Substitutions in a nanobody against a DUF493 domain-containing protein

The target is a DUF493 domain-containing protein from Cytophagales, and the binder is a nanobody.

Target sequence: MSDNFEAFKKKLDDQHDWPTDYLFKFIVPKSRETEVCDFLPKQKIKIKESKKGNYVSVSAMIEMNSSEEVMGIYEKAHKIEGLIAL

Starting design: QVQLQESGGGLVQAGGSLRLSCAASGNNLDEGSFGWYRQAPGKERELVAGISAFGFTKYADSVKGRFTISRDNAKNTVYLQMNSLKPEDTAVYYCAVGKYLISFLLDRTSYWGQGTQVTVSS

Structure prediction before any mutation:
């Protein structure tokens, strides 16, 4: 766990009163959007395909109980090859 | 605006080590992802190692276990420790930073350094 990890967690705690809805926004290569369902509920996911078809925008508004939960989602998302977190 | 300055390149024998440094100046550097990229003659530029705003790392398969990326936010500096160097690691190495929390794609990189030459002799 790096200083960057702890600094971002502190920013989240400064900006939010937990629990609260948190907006996740990802861009993933086409065919990898279903991997997001491994850690975000399908019912809350909105998907928009790019006009070129190489990438898919994935967003979800999820109630989070802590900054630790938010960071846990980013840790899982990071493992998806080619993922961009906005 | 962001300025990046690479250092630490040079000539080294196969099996040797080098440590590249990338000194960054600018604002909001704690929100960006950094990467080391390389370009050998006749080849396209490729990602070697990346480190996200959170400290998550990613490595090209060809360098896993040999190279380590790290960042020191207090100094706004990103490092690439290169061990067990091979002739095929010979390239110009570039430091780059993007605007997203996690991004290691060439087309998403906002700022580039000038590059530092690494030459590995057999």
């Amino acid at each position: 766990m790096s200083d960057n990890f702890e600094a971002f967690k502190k920013k989240l705690d400064d900006q939010h009163d937990w629990p609260t809805d948190y907006l996740f926004k990802f861009i993933v290569p086409k065919s990898r959007e279903t991997e997001v369902c491994d850690f975000l509920p399908k019912q809350k996911i909105k998907i928009k395909e790019s006009k070129k078809g190489n990438y898919v925008s994935v967003s979800a508004m999820i109630e989070m109980n802590s900054s630790e939960e938010v960071m846990g989602i980013y840790e899982k998302a990071h493992k998806i090859e080619g993922l961009i977190a906005l | 605006q962001v300025q990046l300055q690479e250092s630490g390149g040079g000539l080294v024998q196969a099996g040797g080590s080098l440590r590249l440094s990338c000194a960054a100046s600018g604002n909001n550097l704690d929100e960006g992802s950094f990467g080391w990229y390389r370009q050998a003659p006749g080849k396209e530029r490729e990602l070697v190692a990346g480190i996200s705003a959170f400290g998550f790392t990613k490595y090209a398969d060809s360098v896993k276990g040999r190279f380590t990326i790290s960042r020191d936010n207090a100094k706004n500096t990103v490092y690439l420790q290169m061990n067990s160097l091979k002739p095929e690691d010979t390239a110009v190495y570039y430091c780059a930073v993007g605007k997203y929390l996690i991004s290691f794609l060439l087309d998403r990189t906002s700022y580039w350094g000038q590059g530092t030459q690494v030459t590995v002799s057999s």

All structures here are computed models, and whether each change helped or hurt binding was likewise predicted by computation, not confirmed by measurement.

The first candidate carried the substitution K58I in CDR2 of the binder, whose residues are numbered straight along the chain. It was less likely to bind than the starting design, by the model, so the starting design remained the current lead. There, the binder's K58 formed a salt bridge with the target's E81. Isoleucine has no charge to offer that acid, which probably explains the loss, though the model could not place the new side chain reliably.

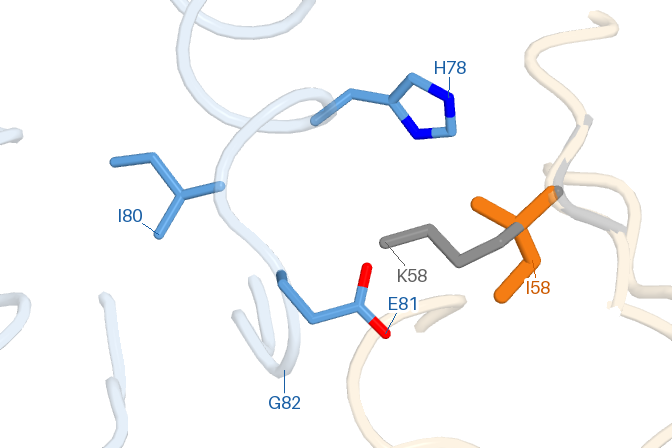
Close-up of K58I laid onto the earlier pose, with the old side chain in gray, the new one in orange and the target's H78, I80, E81 and G82 in blue. Only one of the repeated predictions is pictured each time, with dashes for its possible hydrogen bonds; the text follows the consensus of the predictions, so the two can differ.

The next candidate tested F56E, also in CDR2. The substitution was predicted to be deleterious, and the lead did not change. The binder's F56 lay against the target's F5, Y74, E75 and H78. Glutamate swaps a greasy aromatic ring for a negative charge close to the target's own acid, E75, a likely reason for the setback. No trustworthy pose showed where it would go.

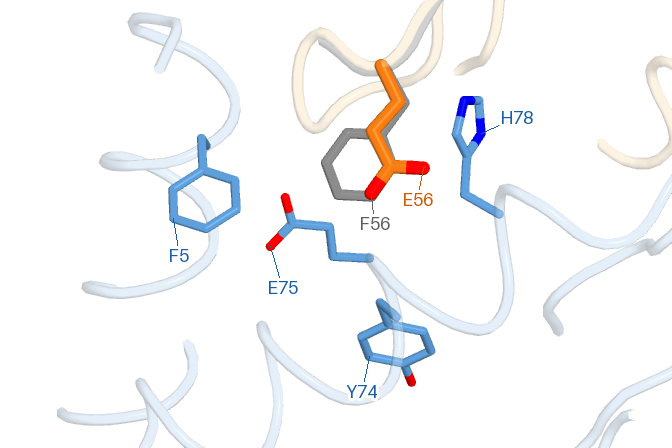
Close-up of F56E laid onto the earlier pose, with the target's F5, Y74, E75 and H78.

The same position was then given a much milder change, F56Y. This candidate also came out behind in the prediction, and F56 was kept. Tyrosine preserves the aromatic ring that sat among the target's F5, Y74, E75 and H78, but adds a polar hydroxyl. That extra group may be unwelcome in the packing, although the variant's own contacts could not be modelled with confidence.

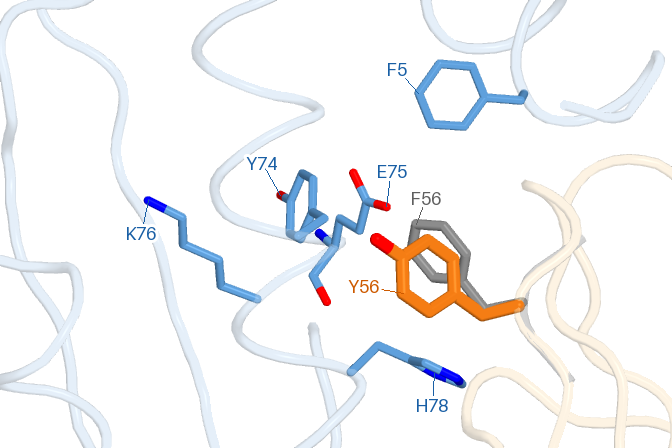
Close-up of F56Y laid onto the earlier pose, with the target's F5, Y74, E75, K76 and H78.

The next candidate combined D30S/E31L/Y100F/F104N, two substitutions in CDR1 and two in CDR3. The modelled interaction got weaker, and the current lead stood. In that lead, the binder's D30 and E31 both formed salt bridges with the target's K11, and its Y100 packed against the target's I84 and L86; F104 had no lasting contact. Removing both acids facing K11 may have cost the most, but the four changes were not separated.

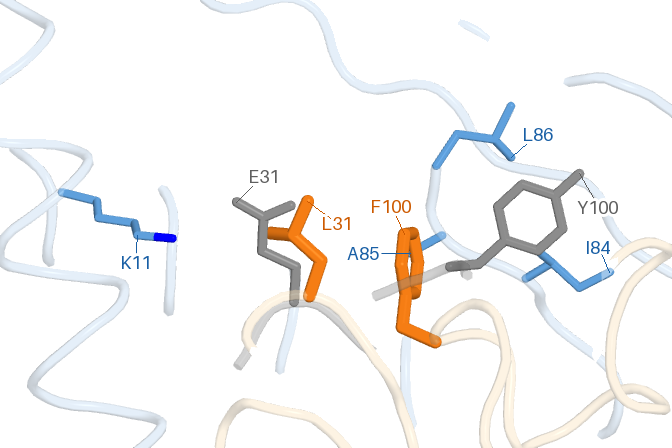
Close-up of Y100F and E31L laid onto the earlier pose, with the target's K11, I84, A85 and L86.

Another four-part candidate followed, G55N/F56I/F104L/R108Y, spread over CDR2 and CDR3. It was less likely to bind, by the model, and was not carried forward. The binder's G55 only grazed the target's S2 and N4, F56 held its place among F5, Y74, E75 and H78, and R108 rested on I84. Isoleucine is greasy but not aromatic, so the loss of the ring at 56 is one possible cause among several.

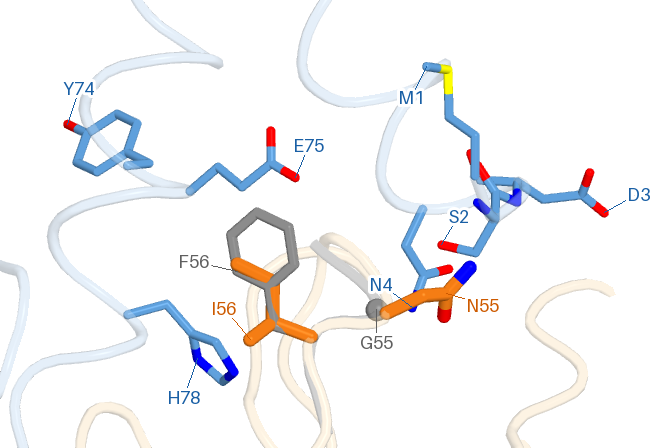
Close-up of F56I and G55N laid onto the earlier pose, with the target's M1, S2, D3, N4, Y74, E75 and H78.

T109V, near the end of CDR3, was the next substitution, made alone. It was predicted to be strongly beneficial, and the candidate became the current lead. Neither the old threonine nor the new valine kept any lasting contact with the target, so the contacts do not explain the gain. Valine is similar in size but lacks the hydroxyl; any benefit would have to arise within the nanobody itself.

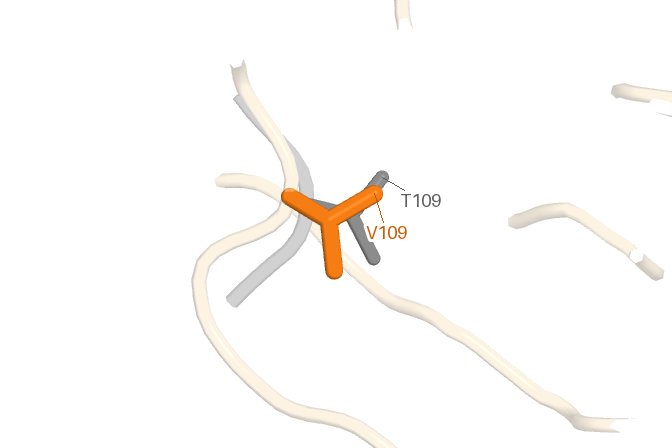
Close-up of T109V, with no target residue close enough to be drawn.

On this new lead, a candidate combined I51E/G55S in CDR2 with I102T/L105Y in CDR3. It came out far behind in the prediction, leaving the T109V design in front. The binder's I102 had rested on the target's H78 and A85, sharing a backbone-to-backbone hydrogen bond with A85, while L105 had covered Y55 and I84. I51 and G55 made only slight contact. Threonine's added polarity among greasy neighbours may have hurt, but the blame cannot be divided.

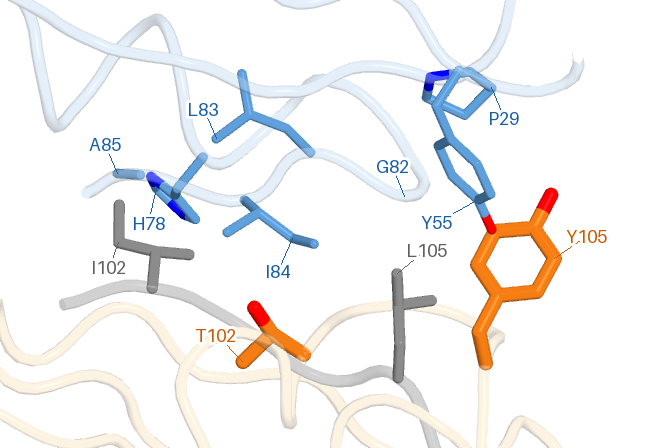
Close-up of L105Y and I102T laid onto the earlier pose, with the target's P29, Y55, H78, G82, L83, I84 and A85.

D30Q, in CDR1, was tried alone. The modelled interaction weakened, so D30 stayed. In the lead, this aspartate formed a salt bridge with the target's K11; the glutamine that replaced it had no lasting contact with the target. Glutamine is polar but uncharged, so it cannot form that salt bridge, and this is the likeliest reason for the drop.

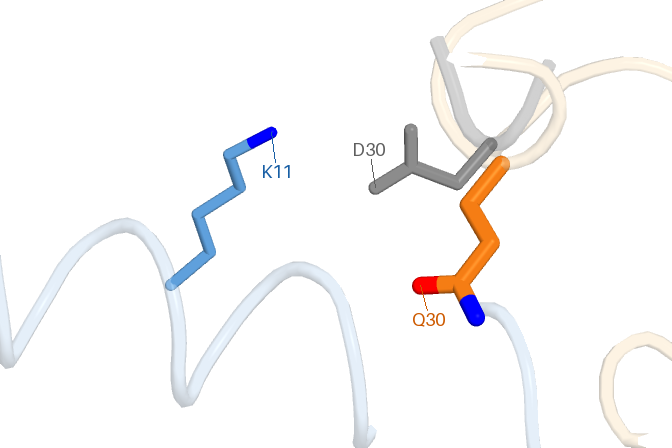
Close-up of D30Q, with the target's K11.

Next came L101A in CDR3, again a lone substitution. It was predicted to be severely deleterious, and the lead was unchanged. The binder's L101 packed against the target's F8, A85 and L86, and its backbone formed a hydrogen bond with that of A85. Alanine is much smaller and would cover less of this greasy patch, which probably accounts for the fall, even though the variant's pose was uncertain.

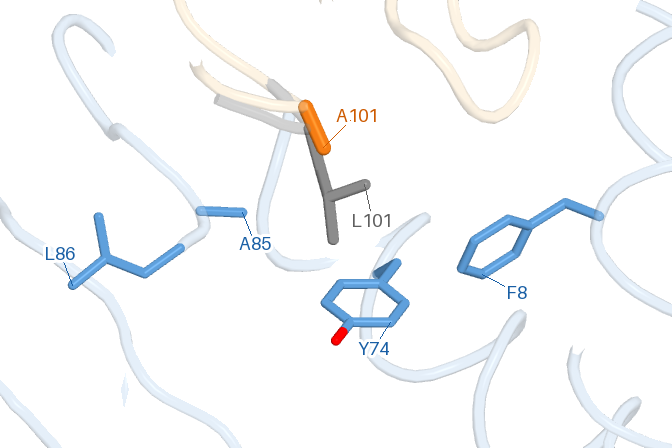
Close-up of L101A, with the target's F8, Y74, A85 and L86.

F54P then changed a single CDR2 residue. The candidate was far more likely to bind, by the model, and became the current lead. F54 had packed against the target's F8, M71 and Y74, with backbone hydrogen bonds to S2 and F5. P54 kept F8 and M71 but lost the rest, while the binder's I102 gained contact with Y74. Proline is smaller yet still nonpolar, which suits the packing that survived, but the contacts alone do not account for so large a gain.

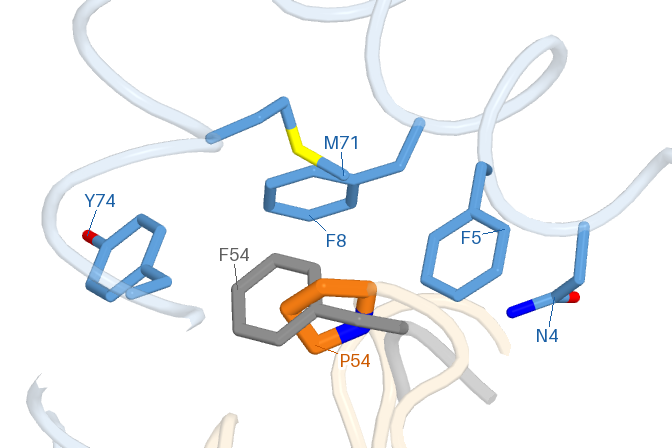
Close-up of F54P, with the target's N4, F5, F8, M71 and Y74.

The following candidate joined G32Y in CDR1 to L105N/L106P/R108G in CDR3. The prediction turned sharply against it, and the F54P design remained in the lead. The binder's L105 had packed against the target's G82 and I84, and R108 also lay on I84; G32 and L106 had no steady contact. Asparagine is polar where leucine had met a greasy isoleucine, a plausible part of the problem, though not one tested alone.

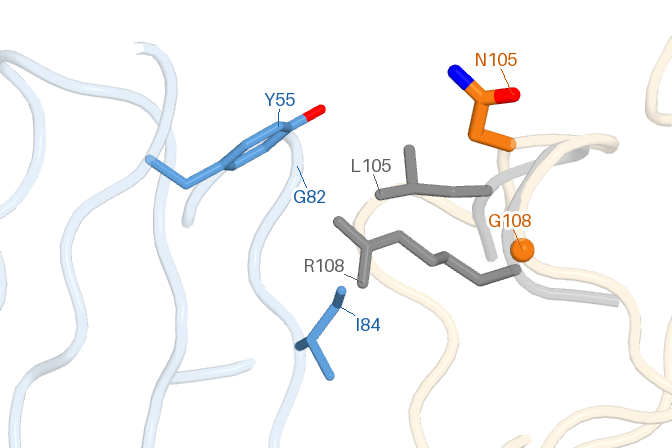
Close-up of L105N and R108G laid onto the earlier pose, with the target's Y55, G82 and I84.

E31I/S52N/F56D/L101V came next, touching all three binding loops. This candidate was much less likely to bind, by the model, and was set aside. It removed E31's salt bridge with the target's K11, F56's packing against F5, M71, Y74, E75 and H78, and the leucine that covered F8, A85 and L86. Aspartate at 56 again put a negative charge near E75, but its share of the loss is unknown.

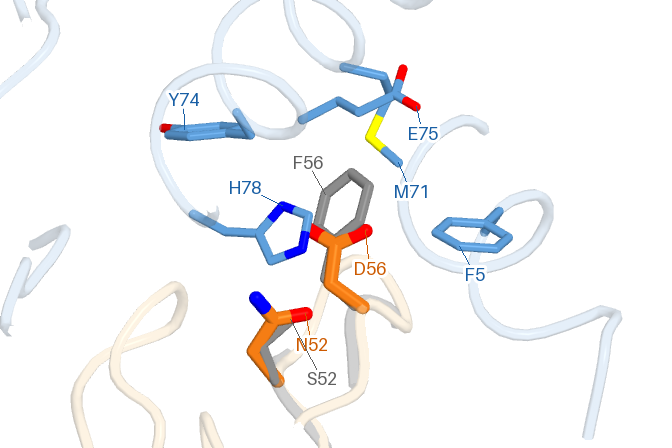
Close-up of F56D and S52N laid onto the earlier pose, with the target's F5, M71, Y74, E75 and H78.

Another candidate paired S52A/G55I/F56I in CDR2 with I102L in CDR3. The modelled interaction became far weaker, and the lead was retained. The binder's F56 had packed on the same five target residues as before, and I102 on Y74, H78 and A85. All the new side chains were nonpolar, so greasiness alone was evidently not enough; the missing aromatic ring at 56 may have mattered.

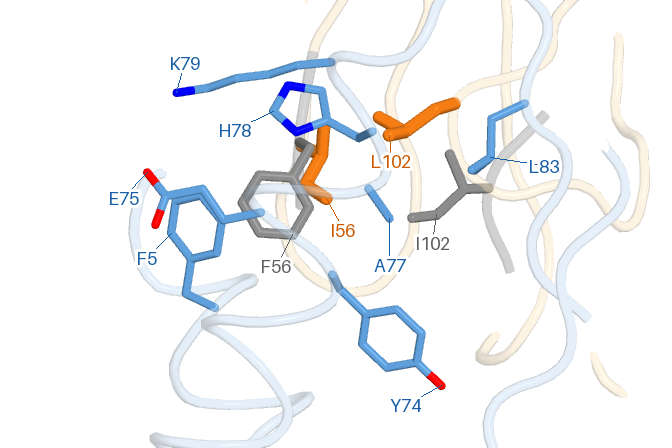
Close-up of I102L and F56I laid onto the earlier pose, with the target's F5, Y74, E75, A77, H78, K79 and L83.

D30Y/G55D/T57S/L101V was the next combination. It was predicted to be strongly deleterious, so nothing was carried forward. Tyrosine at 30 gave up the negative charge that had paired with the target's K11, and valine at 101 was a smaller stand-in for the leucine against F8, A85 and L86. Either could have contributed. G55 and T57 had made only passing contact, with N4 and F5 and with H78 respectively.

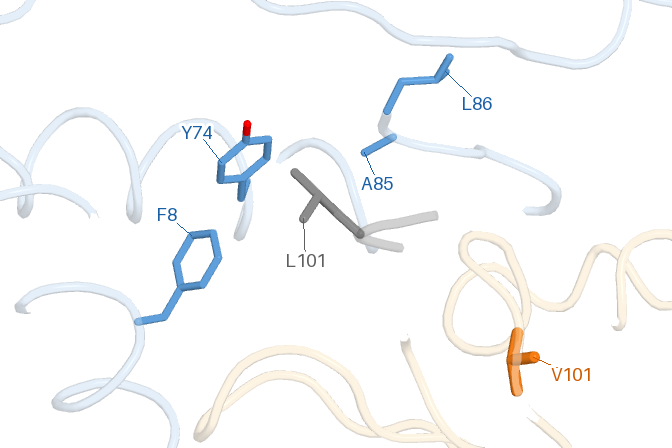
Close-up of L101V laid onto the earlier pose, with the target's F8, Y74, A85 and L86.

The next candidate brought together A53T/G55V/F56L in CDR2 and L101F in CDR3. It came out far behind in the prediction, and the lead held. The binder's A53 had formed a hydrogen bond to the target's N4 through its backbone, while F56 and L101 supplied broad nonpolar packing. Phenylalanine at 101 is bulkier than leucine and may not fit the same patch, but the other three changes cloud that reading.

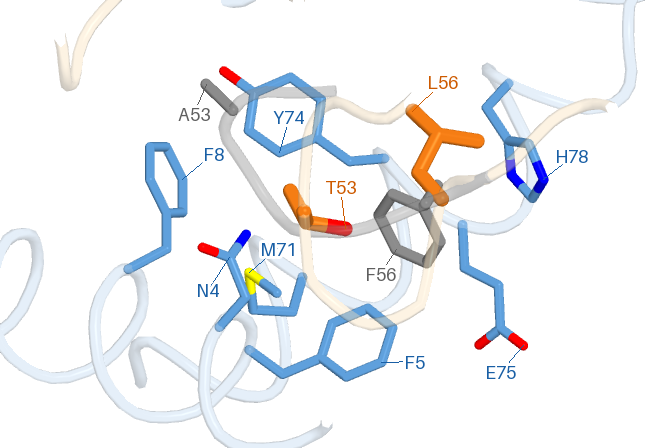
Close-up of F56L and A53T laid onto the earlier pose, with the target's N4, F5, F8, M71, Y74, E75 and H78.

E31L/K58R/G98S/L106A followed, with changes in all three loops. The candidate was more likely to bind, by the model, and became the current lead. L31 lost the contacts E31 had made with the target's K11. R58 gave up the salt bridge with E81, and its side chain instead formed a hydrogen bond to the backbone of H78. The binder's T57 gained a backbone hydrogen bond to H78, and L101 reached Y74. Residues 98 and 106 had no steady contact before or after. Arginine's polar, positive side chain suits its new bond, but the gain belongs to the set.

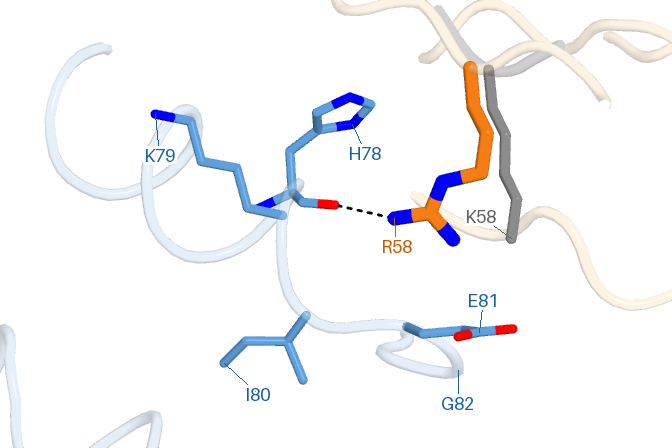
Close-up of K58R, with the target's H78, K79, I80, E81 and G82.

The last candidate was D30G/A53D/P54T/Y100R. The modelled interaction was far weaker, so the lead survived. In it, the binder's D30 still paired with the target's K11, A53 lay on F8, P54 packed against F8 and M71, and Y100 covered I84 and L86. Three of the new side chains placed polarity or charge against greasy target residues, a probable but unseparated cause.

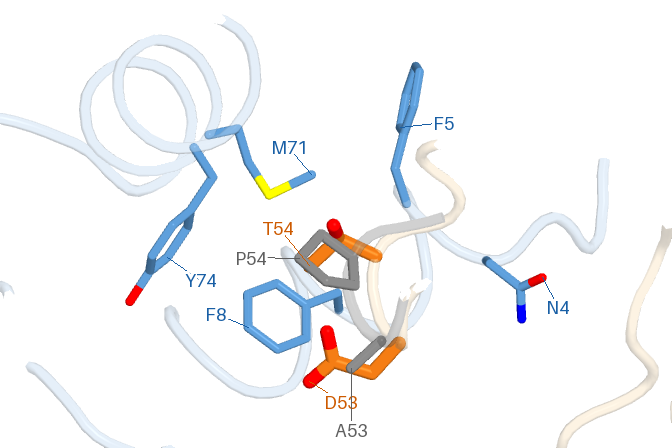
Close-up of P54T and A53D laid onto the earlier pose, with the target's N4, F5, F8, M71 and Y74.

The best design overall was therefore the one carrying E31L, F54P, K58R, G98S, L106A and T109V, predicted to be far more likely to bind than the starting design.

Final design: QVQLQESGGGLVQAGGSLRLSCAASGNNLDLGSFGWYRQAPGKERELVAGISAPGFTRYADSVKGRFTISRDNAKNTVYLQMNSLKPEDTAVYYCAVSKYLISFLADRVSYWGQGTQVTVSS

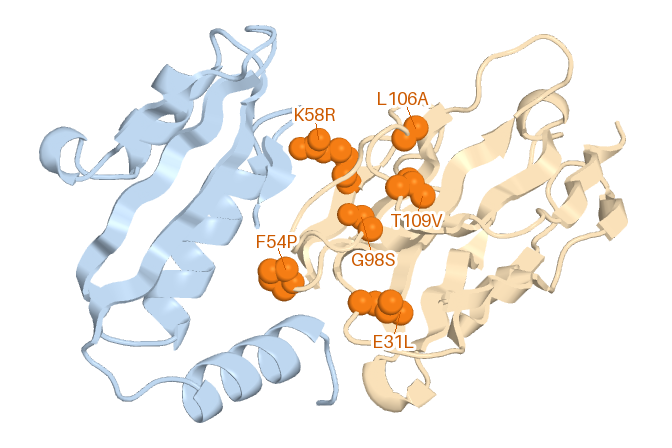
The whole final complex, with the target in pale blue, the binder in pale orange and the side chains that differ from the start as orange spheres.

The predictions favor a binder that meets this target with a greasy centre and a few well-placed charges. Position 101 wants leucine: alanine alone was heavily penalized, and valine and phenylalanine appeared only in failing groups. Position 56 wants phenylalanine, since glutamate and even tyrosine lost when tried alone, and no group that replaced it gained. Proline suits position 54 beside the target's F8 and M71. At position 30, an acid facing K11 is favored, because glutamine alone weakened the prediction. The neighbouring E31 looks more dispensable, as it was replaced in one improved group that kept D30.

Position 58 seems to want a positively charged side chain: isoleucine alone did worse, while arginine was accepted within an improved group. In CDR3, Y100, I102 and L105 cover nonpolar parts of the target's strands and are best left alone, though their replacements were only ever tested in groups. The same caution applies to G55, which was never changed in a group that improved. What to avoid, then, is trimming L101, altering F56, removing the charge at D30, or setting polar groups against the greasy surface. T109V is a reminder that a residue away from the target can still shift the prediction, for reasons the contacts do not show.